Mutating a minibinder against the ribonuclease VapC

The target was the bacterial ribonuclease VapC: MYLLDTNILSEFQRSRPHEGVLSWVESVDPFKLNISVLTVLEIEVGILRLSRRDEVQAMRLRNWLDEAVLDGFEGRTLPITLEISRRAAQTHVPNPKPAIDALLGATASVHGLTVVTRNVKDFAELGVPVFNPWRAPER

The binder started from this sequence: SFRRRLRRFKARLKALGLLEELGRRAIVVMLRLGAPDDEEEFIEELREHVGRADPELFERLVRVWRRV

In silico complex, binder last:
């Protein structure tokens, strides 16, 4: 069971996504792939920021979010719950972590998920399994 | 418009149970079908992510597209 970080989803909007990422996602039962509402937040922020300088590309991203991401993960977009919030707080002390990373890690912890990300170091100290599909051994 | 046609296409795929037939490819296909802005790009995405592995399913998806 997996929780996909934003950078996994962002790979799919590129004209040539990384083959290791594509292969890995195709190798997994879709019902085992989850995202967080925080991932939706990050994509939405990116759309709003892009719209200030490139409205055409921002609309392409909005169509992608609304018609691909939300459709593809219907029923598997996990909310931030009270339990997740309390769990995330435990990782903030003694050493503060970025709030989104802590909440994603807590989501993975509460649901028994592996975090899938390019940025393994961002999750290394959060006590959850982490996997990086960009480091696939095959060439 | 292309976007309205794409929405009808996705609605038809769901109604026909074709998303289930995509199996493990379903997430990749859904994520990639949101990227094209025109029919040529759209057909090429279907060919790339379905057609190489399952030509019969690709032809069925194209037939659905032609109907919407």
């Amino acid at each position: 069971m997996y929780l996909l970080d934003t950078n996994i989803l962002s790979e799919f909007q590129r004209s040539r996504p990384h083959e290791g990422v594509l292969s890995w996602v195709e190798s997994v039962d879709p019902f085992k792939l989850n995202i967080s509402v925080l991932t939706v937040l990050e994509i939405e922020v990116g759309i709003l920021r892009l719209s200030r300088r490139d409205e055409v590309q921002a609309m392409r991203l909005r169509n992608w979010l609304d018609e691909a991401v939300l459709d593809g993960f219907e029923g598997r977009t996990l909310p931030i719950t009270l339990e997740i919030s309390r769990r995330a707080a435990q990782t903030h002390v003694p050493n503060p972590k970025p709030a989104i990373d802590a909440l994603l890690g807590a989501t993975a912890s509460v649901h028994g998920l592996t975090v899938v990300t390019r940025n393994v170091k961002d999750f290394a100290e959060l006590g959850v399994p982490v996997f990086n599909p960009w480091r696939a051994p095959e060439r | 418009s292309f976007r309205r046609r794409l929405r009808r296409f996705k609605a038809r795929l769901k109604a026909l149970g074709l998303l289930e037939e995509l199996g493990r490819r379903a997430i990749v296909v859904m994520l990639r079908l949101g990227a094209p802005d025109d029919e040529e790009e759209f057909i090429e995405e279907l060919r790339e992510h379905v057609g190489r592995a399952d030509p019969e399913l690709f032809e069925r998806l194209v037939r659905v597209w032609r109907r919407v």

All structures and effects on binding described here were computed, and none was tested by experiment.

The first mutant carried A35->M, in the binder's third helix. The starting design could not be placed reliably on the target, so the alanine had no known partners. By the model, the mutant was far more likely to bind, and it became the working design. M35 rested against target Q13 and W64, and its backbone hydrogen-bonded to target R60. The long, flexible, nonpolar side chain probably supplied an anchor where alanine was too short to reach.

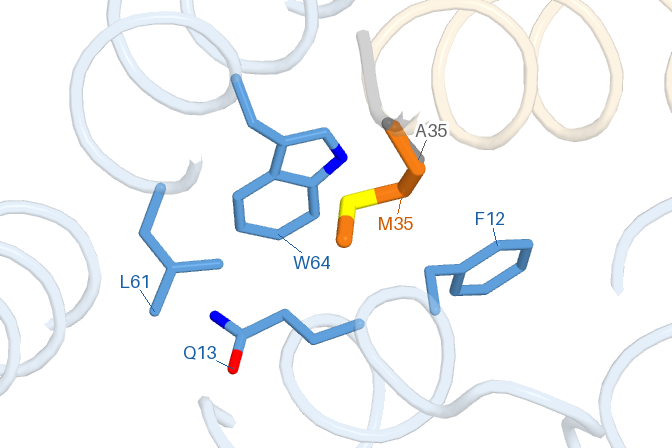
A35->M is shown with the old side chain in gray, the new one in orange, and target F12, Q13, L61 and W64 in blue. Throughout, dashed lines are the polar contacts of just the one model drawn; the text counts only contacts that most of the models share.

R24->V replaced a binder loop arginine that lay against target V28. Predicted binding was much weaker, and the arginine was kept. The valine touched target E26 instead. A close approach of like charges, binder E48 and target E19, also disappeared, but that did not rescue the mutant. A short, branched side chain may have been a poor substitute for arginine's reach.

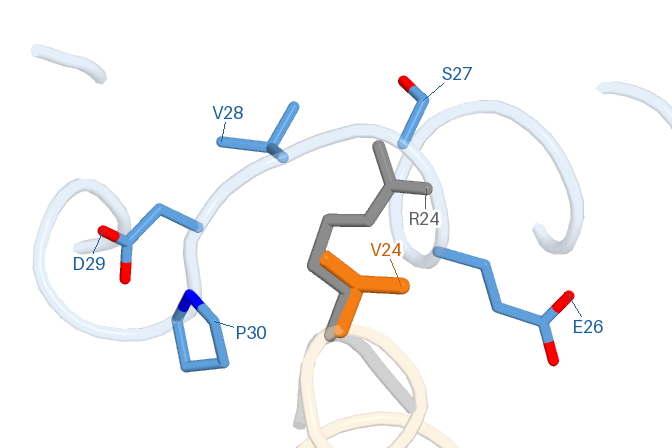
R24->V is shown beside target E26, S27, V28, D29 and P30.

In the third helix, M30->N changed a methionine that only grazed target A68 and D71. This mutant was predicted to bind more tightly and became the working design. N30 sat against target A68 and hydrogen-bonded to its backbone, while binder L31 gained contact with target W64. The short amide apparently suited an exposed piece of target backbone and may have helped seat the helix.

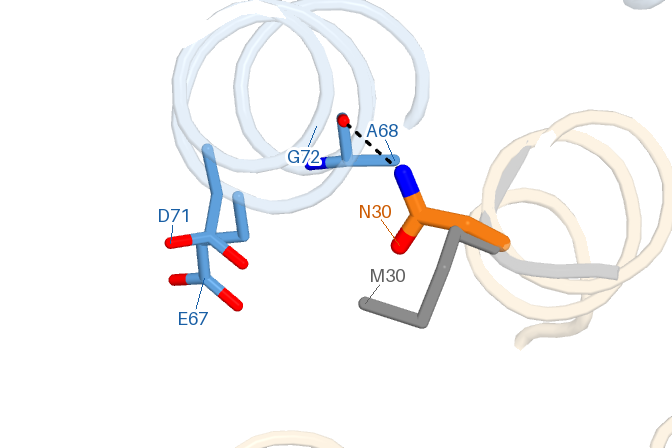
M30->N is shown with target E67, A68, D71 and G72.

R3->L altered the first helix, where the arginine touched target N63 and formed a salt bridge with target E67. The model rated the mutant less likely to bind, so it was set aside. Leucine touched both residues but could not pair with a charge. Elsewhere, binder K10 gained a salt bridge to target D71, and binder L31 traded target W64 for A68. Losing the E67 bridge and the tryptophan contact probably outweighed the gains.

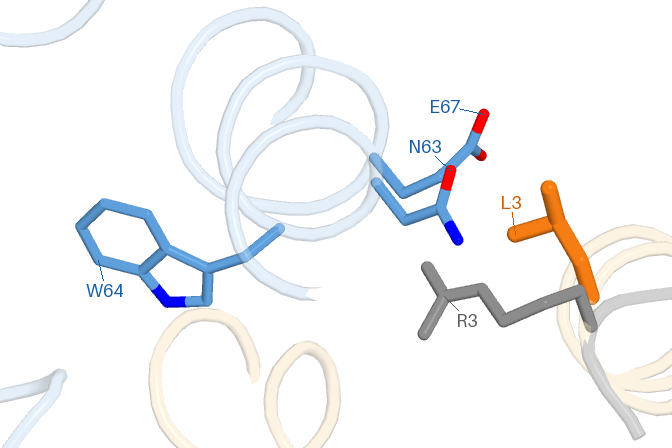
R3->L is shown near target N63, W64 and E67.

Next came L31->N, in the third helix. The leucine nestled among target F12, W64 and V69, with a backbone hydrogen bond to W64. Binding became far less likely, by the model, and the leucine stayed. No dependable pose emerged for the mutant. Asparagine is close to leucine in size, so the likely problem was placing a polar amide in a hydrophobic patch, where it would shed water with little in return.

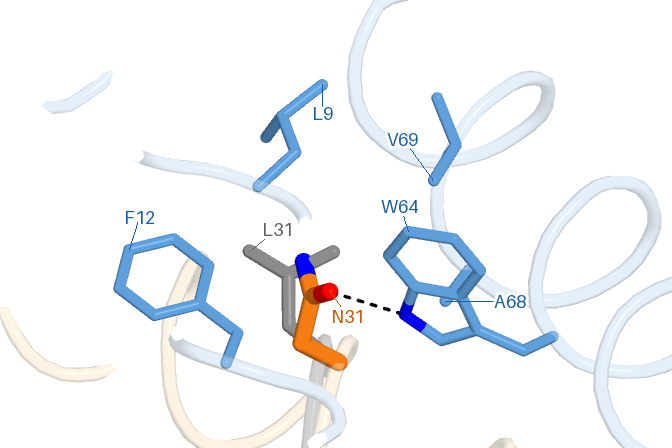
L31->N is shown with target L9, F12, W64, A68 and V69.

One mutant combined R24->S and R25->A, where a binder loop entered the third helix. R24 by then only brushed the target from V25 to V28 and at P30, and R25 skimmed target E26. The pair was predicted to bind much more weakly and was dropped. S24 hydrogen-bonded to the backbone of target E26, and A25 leaned on that residue. However, binder L31 lost target W64, and binder R32 lost its hydrogen bond to the backbone of target S15. The helix may have shifted, though this mutant could not show which mutation was responsible.

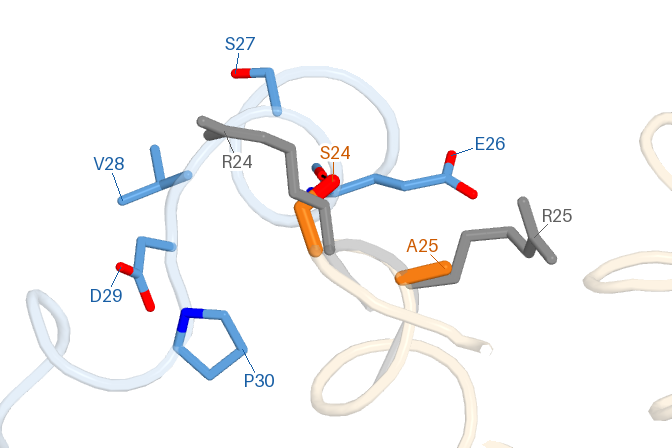
R24->S and R25->A are shown beside the target stretch from E26 to P30.

R32->I replaced a third-helix arginine that hydrogen-bonded to the backbone of target F12, R14 and S15 and lay against target F12 and P17. The mutant was much less likely to bind, by the model, and R32 was retained. Isoleucine kept only the F12 contact, and binder I27 moved off target V25, P30 and L33 onto G72. Arginine can donate hydrogen bonds to several backbone carbonyls at the end of a helix, and these probably held the binder in register.

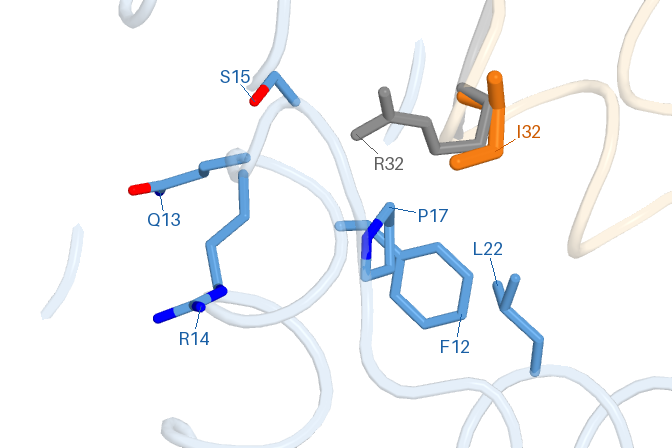
R32->I is shown with target F12, Q13, R14, S15, P17 and L22.

R66->E reversed a charge in the fifth helix, at a position with no lasting target contact. Predicted binding was essentially unchanged, and the mutation was not adopted. The glutamate found no partner either, suggesting that charge mattered little this far from the interface.

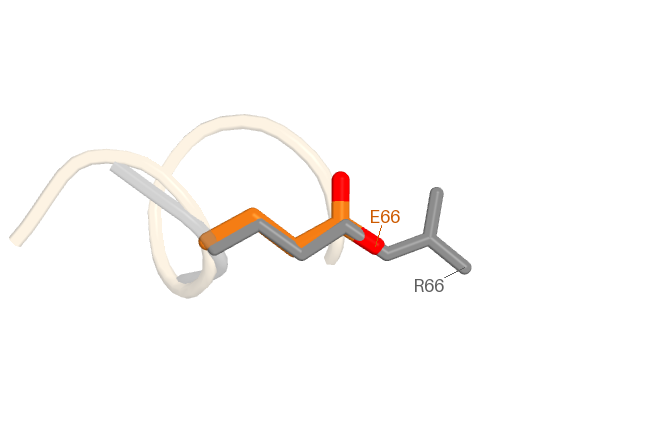
R66->E is shown with no target residue close enough to draw.

L31->M and R32->M were tried together in the third helix. The leucine had contacted target F12, W64 and V69, while the arginine touched target F12 and P17 and bonded to the nearby backbone. The model predicted far weaker binding, and neither mutation was kept. The mutant could not be positioned with any certainty. Methionine cannot reproduce arginine's hydrogen bonds and is more flexible than leucine, so either change, or both, could have been at fault.

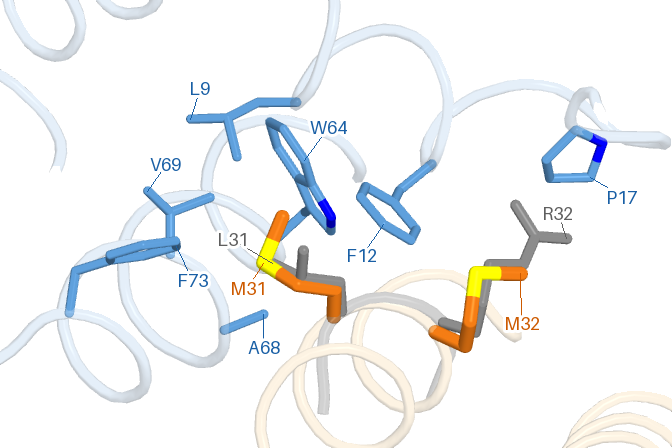
L31->M and R32->M are shown with target L9, F12, P17, W64, A68, V69 and F73.

In the first helix, K10->L replaced a lysine that hydrogen-bonded to the backbone of target E67. This mutant was far less likely to bind, by the model, and was discarded. Its placement was too uncertain to read contacts from. Leucine offered neither a side-chain hydrogen bond nor a positive charge, both plausibly useful beside the acidic target residues E67 and D71.

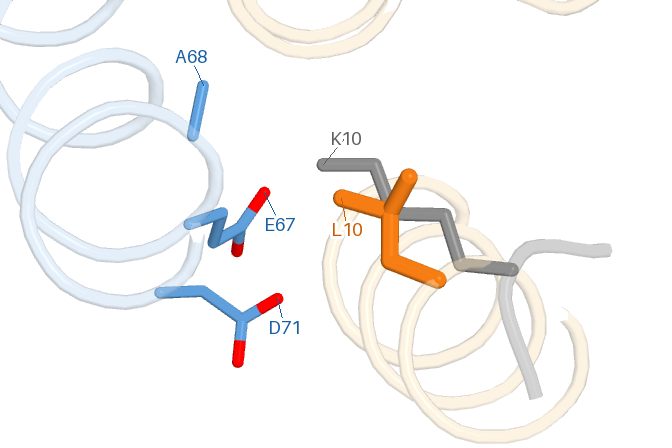
K10->L is shown near target E67, A68 and D71.

M35->E revisited the third-helix methionine, which at this stage touched target Q13, L61 and W64. Modeled binding weakened sharply, so M35 remained. The mutant had no well-defined binding pose. Glutamate has similar length, but burying its charge against leucine and tryptophan was probably costly. Taken with the original alanine, this suggested that the position needed both reach and nonpolar character.

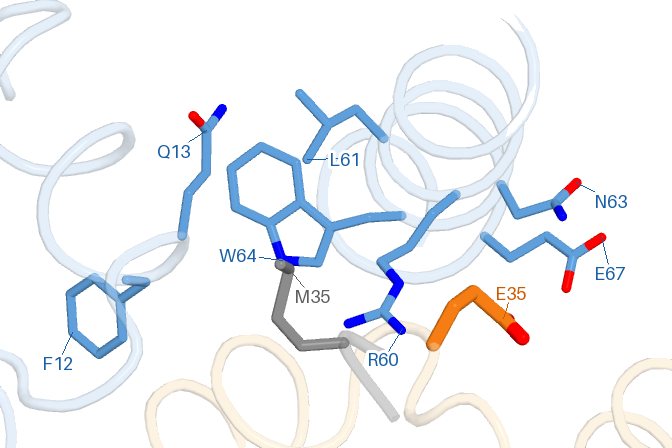
M35->E is overlaid on the earlier design's pose, with target F12, Q13, R60, L61, N63, W64 and E67.

G34->A added a methyl group in the third helix, where glycine made only glancing contact with target W64 and A68. The mutant was predicted to bind much more weakly, and glycine stayed. A34 pressed on target W64 and binder L31 gained target A68, but binder R7 no longer lay against target E67, and binder M35 lost target L61. Although alanine usually favors a helix, here even a methyl group may have wedged the surfaces apart.

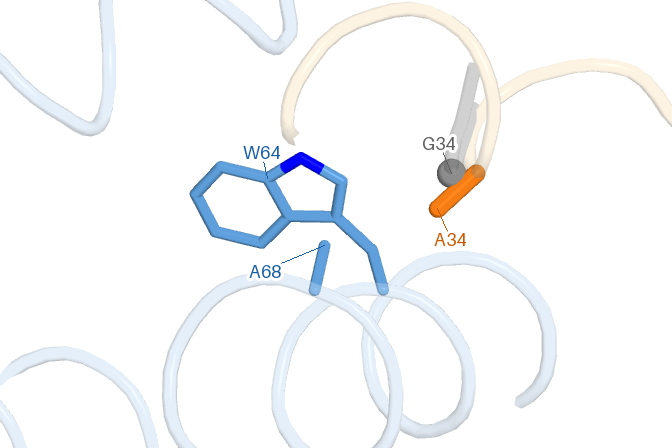
G34->A is shown with target W64 and A68.

H49->M changed a fourth-helix histidine that lightly touched target L22. The model judged binding less likely, and the mutation was left out. Methionine just reached target E26, while binder R7 lost its packing against target E67 and binder I27 lost target V25 and L33. The cost seemed indirect, perhaps arising from a change in how the binder's helices sat together.

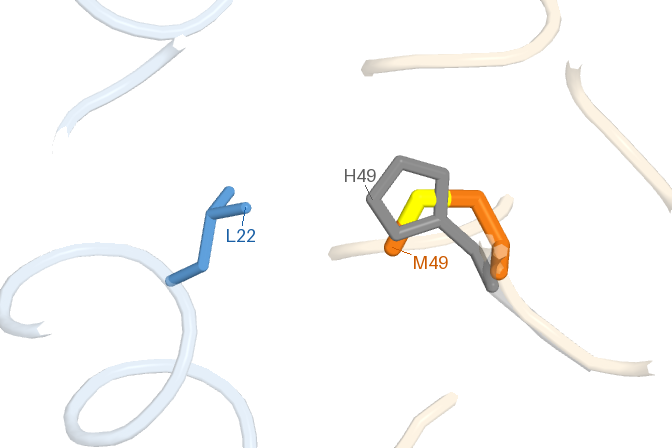
H49->M is shown beside target L22.

L6->R put a positive charge on the first helix, where leucine had made no consistent target contact. Predicted binding was tighter, and this mutant became the working design. R6 formed a salt bridge with target E67. Binder R3 gained a hydrogen bond to target N63 and contact with E67, and binder K10 gained a salt bridge to target D71. The extra charge probably drew the helix toward this acidic stretch.

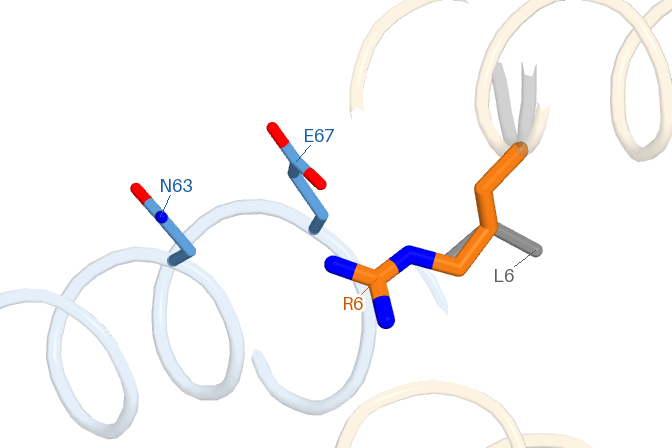
L6->R is shown with target N63 and E67.

L13->A and K14->R came together in the same helix. The leucine had no persistent target partner, and the lysine formed a salt bridge with target D71. By the model, the mutant was more likely to bind, and both mutations entered the working design. A13 stayed clear of the target, binder R14 kept the D71 bridge, and binder R24 lost a hydrogen bond to the backbone of target S27. These contacts did not explain the gain, and neither mutation could be credited alone.

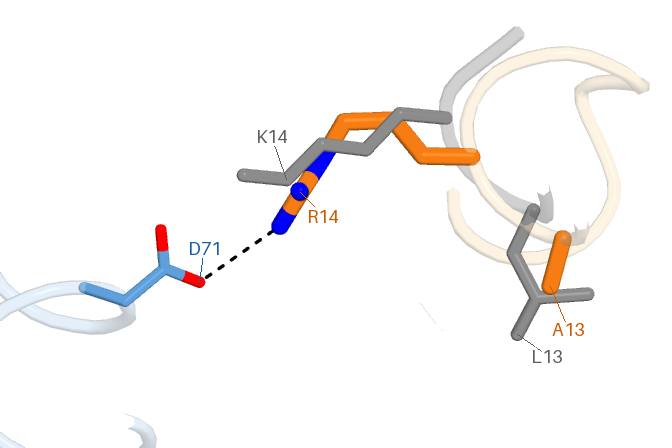
L13->A and K14->R are shown with target D71.

D37->E lengthened an acidic binder loop residue that scarcely reached target R60. The mutant was about as likely to bind as before, by the model, and was not carried forward. E37 lay against target R60 and formed a salt bridge with it, and binder R24 regained its bond to the backbone of target S27. An exposed salt bridge competes with water and restrains flexible side chains, which may have canceled the benefit.

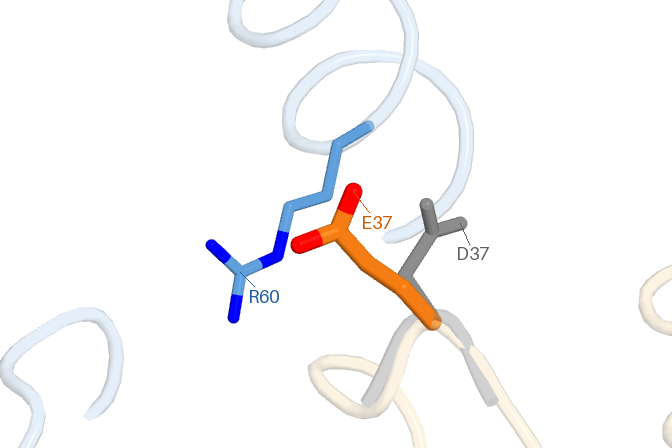
D37->E is shown beside target R60.

L33->I changed a residue of the binder's third helix that had no regular contact with the target. Modeled binding stayed about level, and the leucine was kept. Isoleucine did not engage the target either. A salt bridge appeared between binder R25 and target E26 but apparently added little.

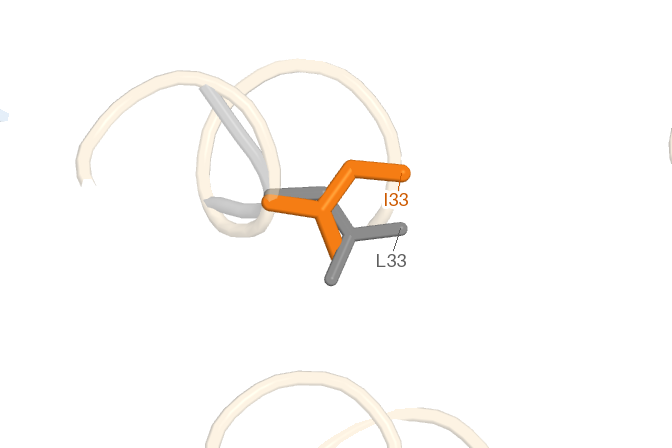
L33->I is shown with no target residue within drawing range.

R25->L replaced the arginine at the start of the third helix, which made faint contact with target E26. The mutant was predicted to bind about equally well, and the working design stood. Leucine settled against target E26. This tolerance hinted that the earlier double mutant at binder positions 24 and 25 had suffered mainly from losing R24, although alanine at 25 was never tried alone.

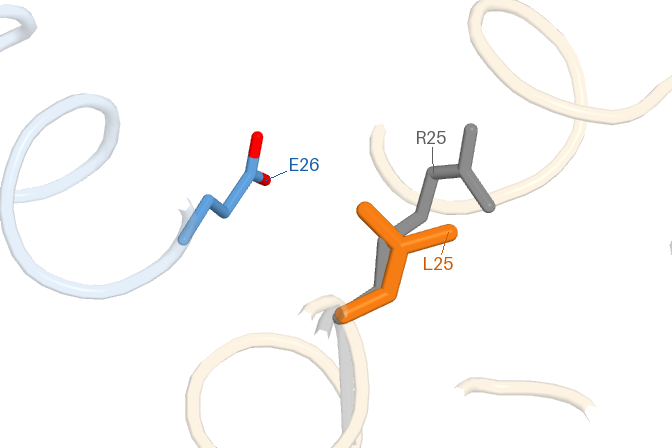
R25->L is shown next to target E26.

The best design overall carried L6->R, L13->A, K14->R, M30->N and A35->M. By the model, it was far more likely to bind than the starting design, and its interface was predicted with confidence.

Its sequence was: SFRRRRRRFKARARALGLLEELGRRAIVVNLRLGMPDDEEEFIEELREHVGRADPELFERLVRVWRRV

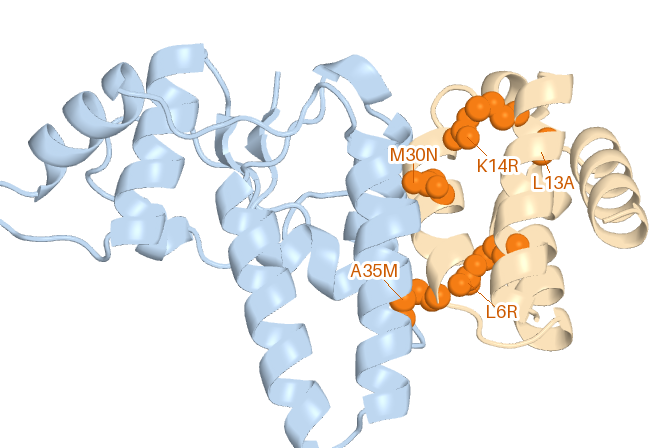
The whole final complex is shown with the target in pale blue, the binder in pale orange, and the side chains that differ from the start as orange spheres.

The predictions favored a binder that laid a largely nonpolar helix face across the target's hydrophobic patch. Binder L31 sat among target F12, W64, A68 and V69, and the long, uncharged M35 reached target Q13, L61 and W64. Binder I27 and V28, never mutated, extended the surface toward target V25 and its neighbors. Around this core, the model preferred side chains that could hydrogen-bond to target backbone: a short amide at binder position 30 for target A68, and arginine at 32 for target F12, R14 and S15.

Along the first helix, the predictions favored positive charge facing target E67 and D71. Binder R7, K10 and R14 supplied the final salt bridges, with R3 resting on target N63. Arginine at binder position 6 also helped, although its own bridge was not among the final design's main contacts.

The changes to avoid, by the model, were a polar residue at binder position 31, a negative charge or very short side chain at 35, added bulk at G34, and nonpolar replacements for R3, K10 or R32. Binder R24 and H49 were also best left alone despite their light contacts, whereas extra salt bridges at the rim, to target R60 or E26, brought no clear predicted gain.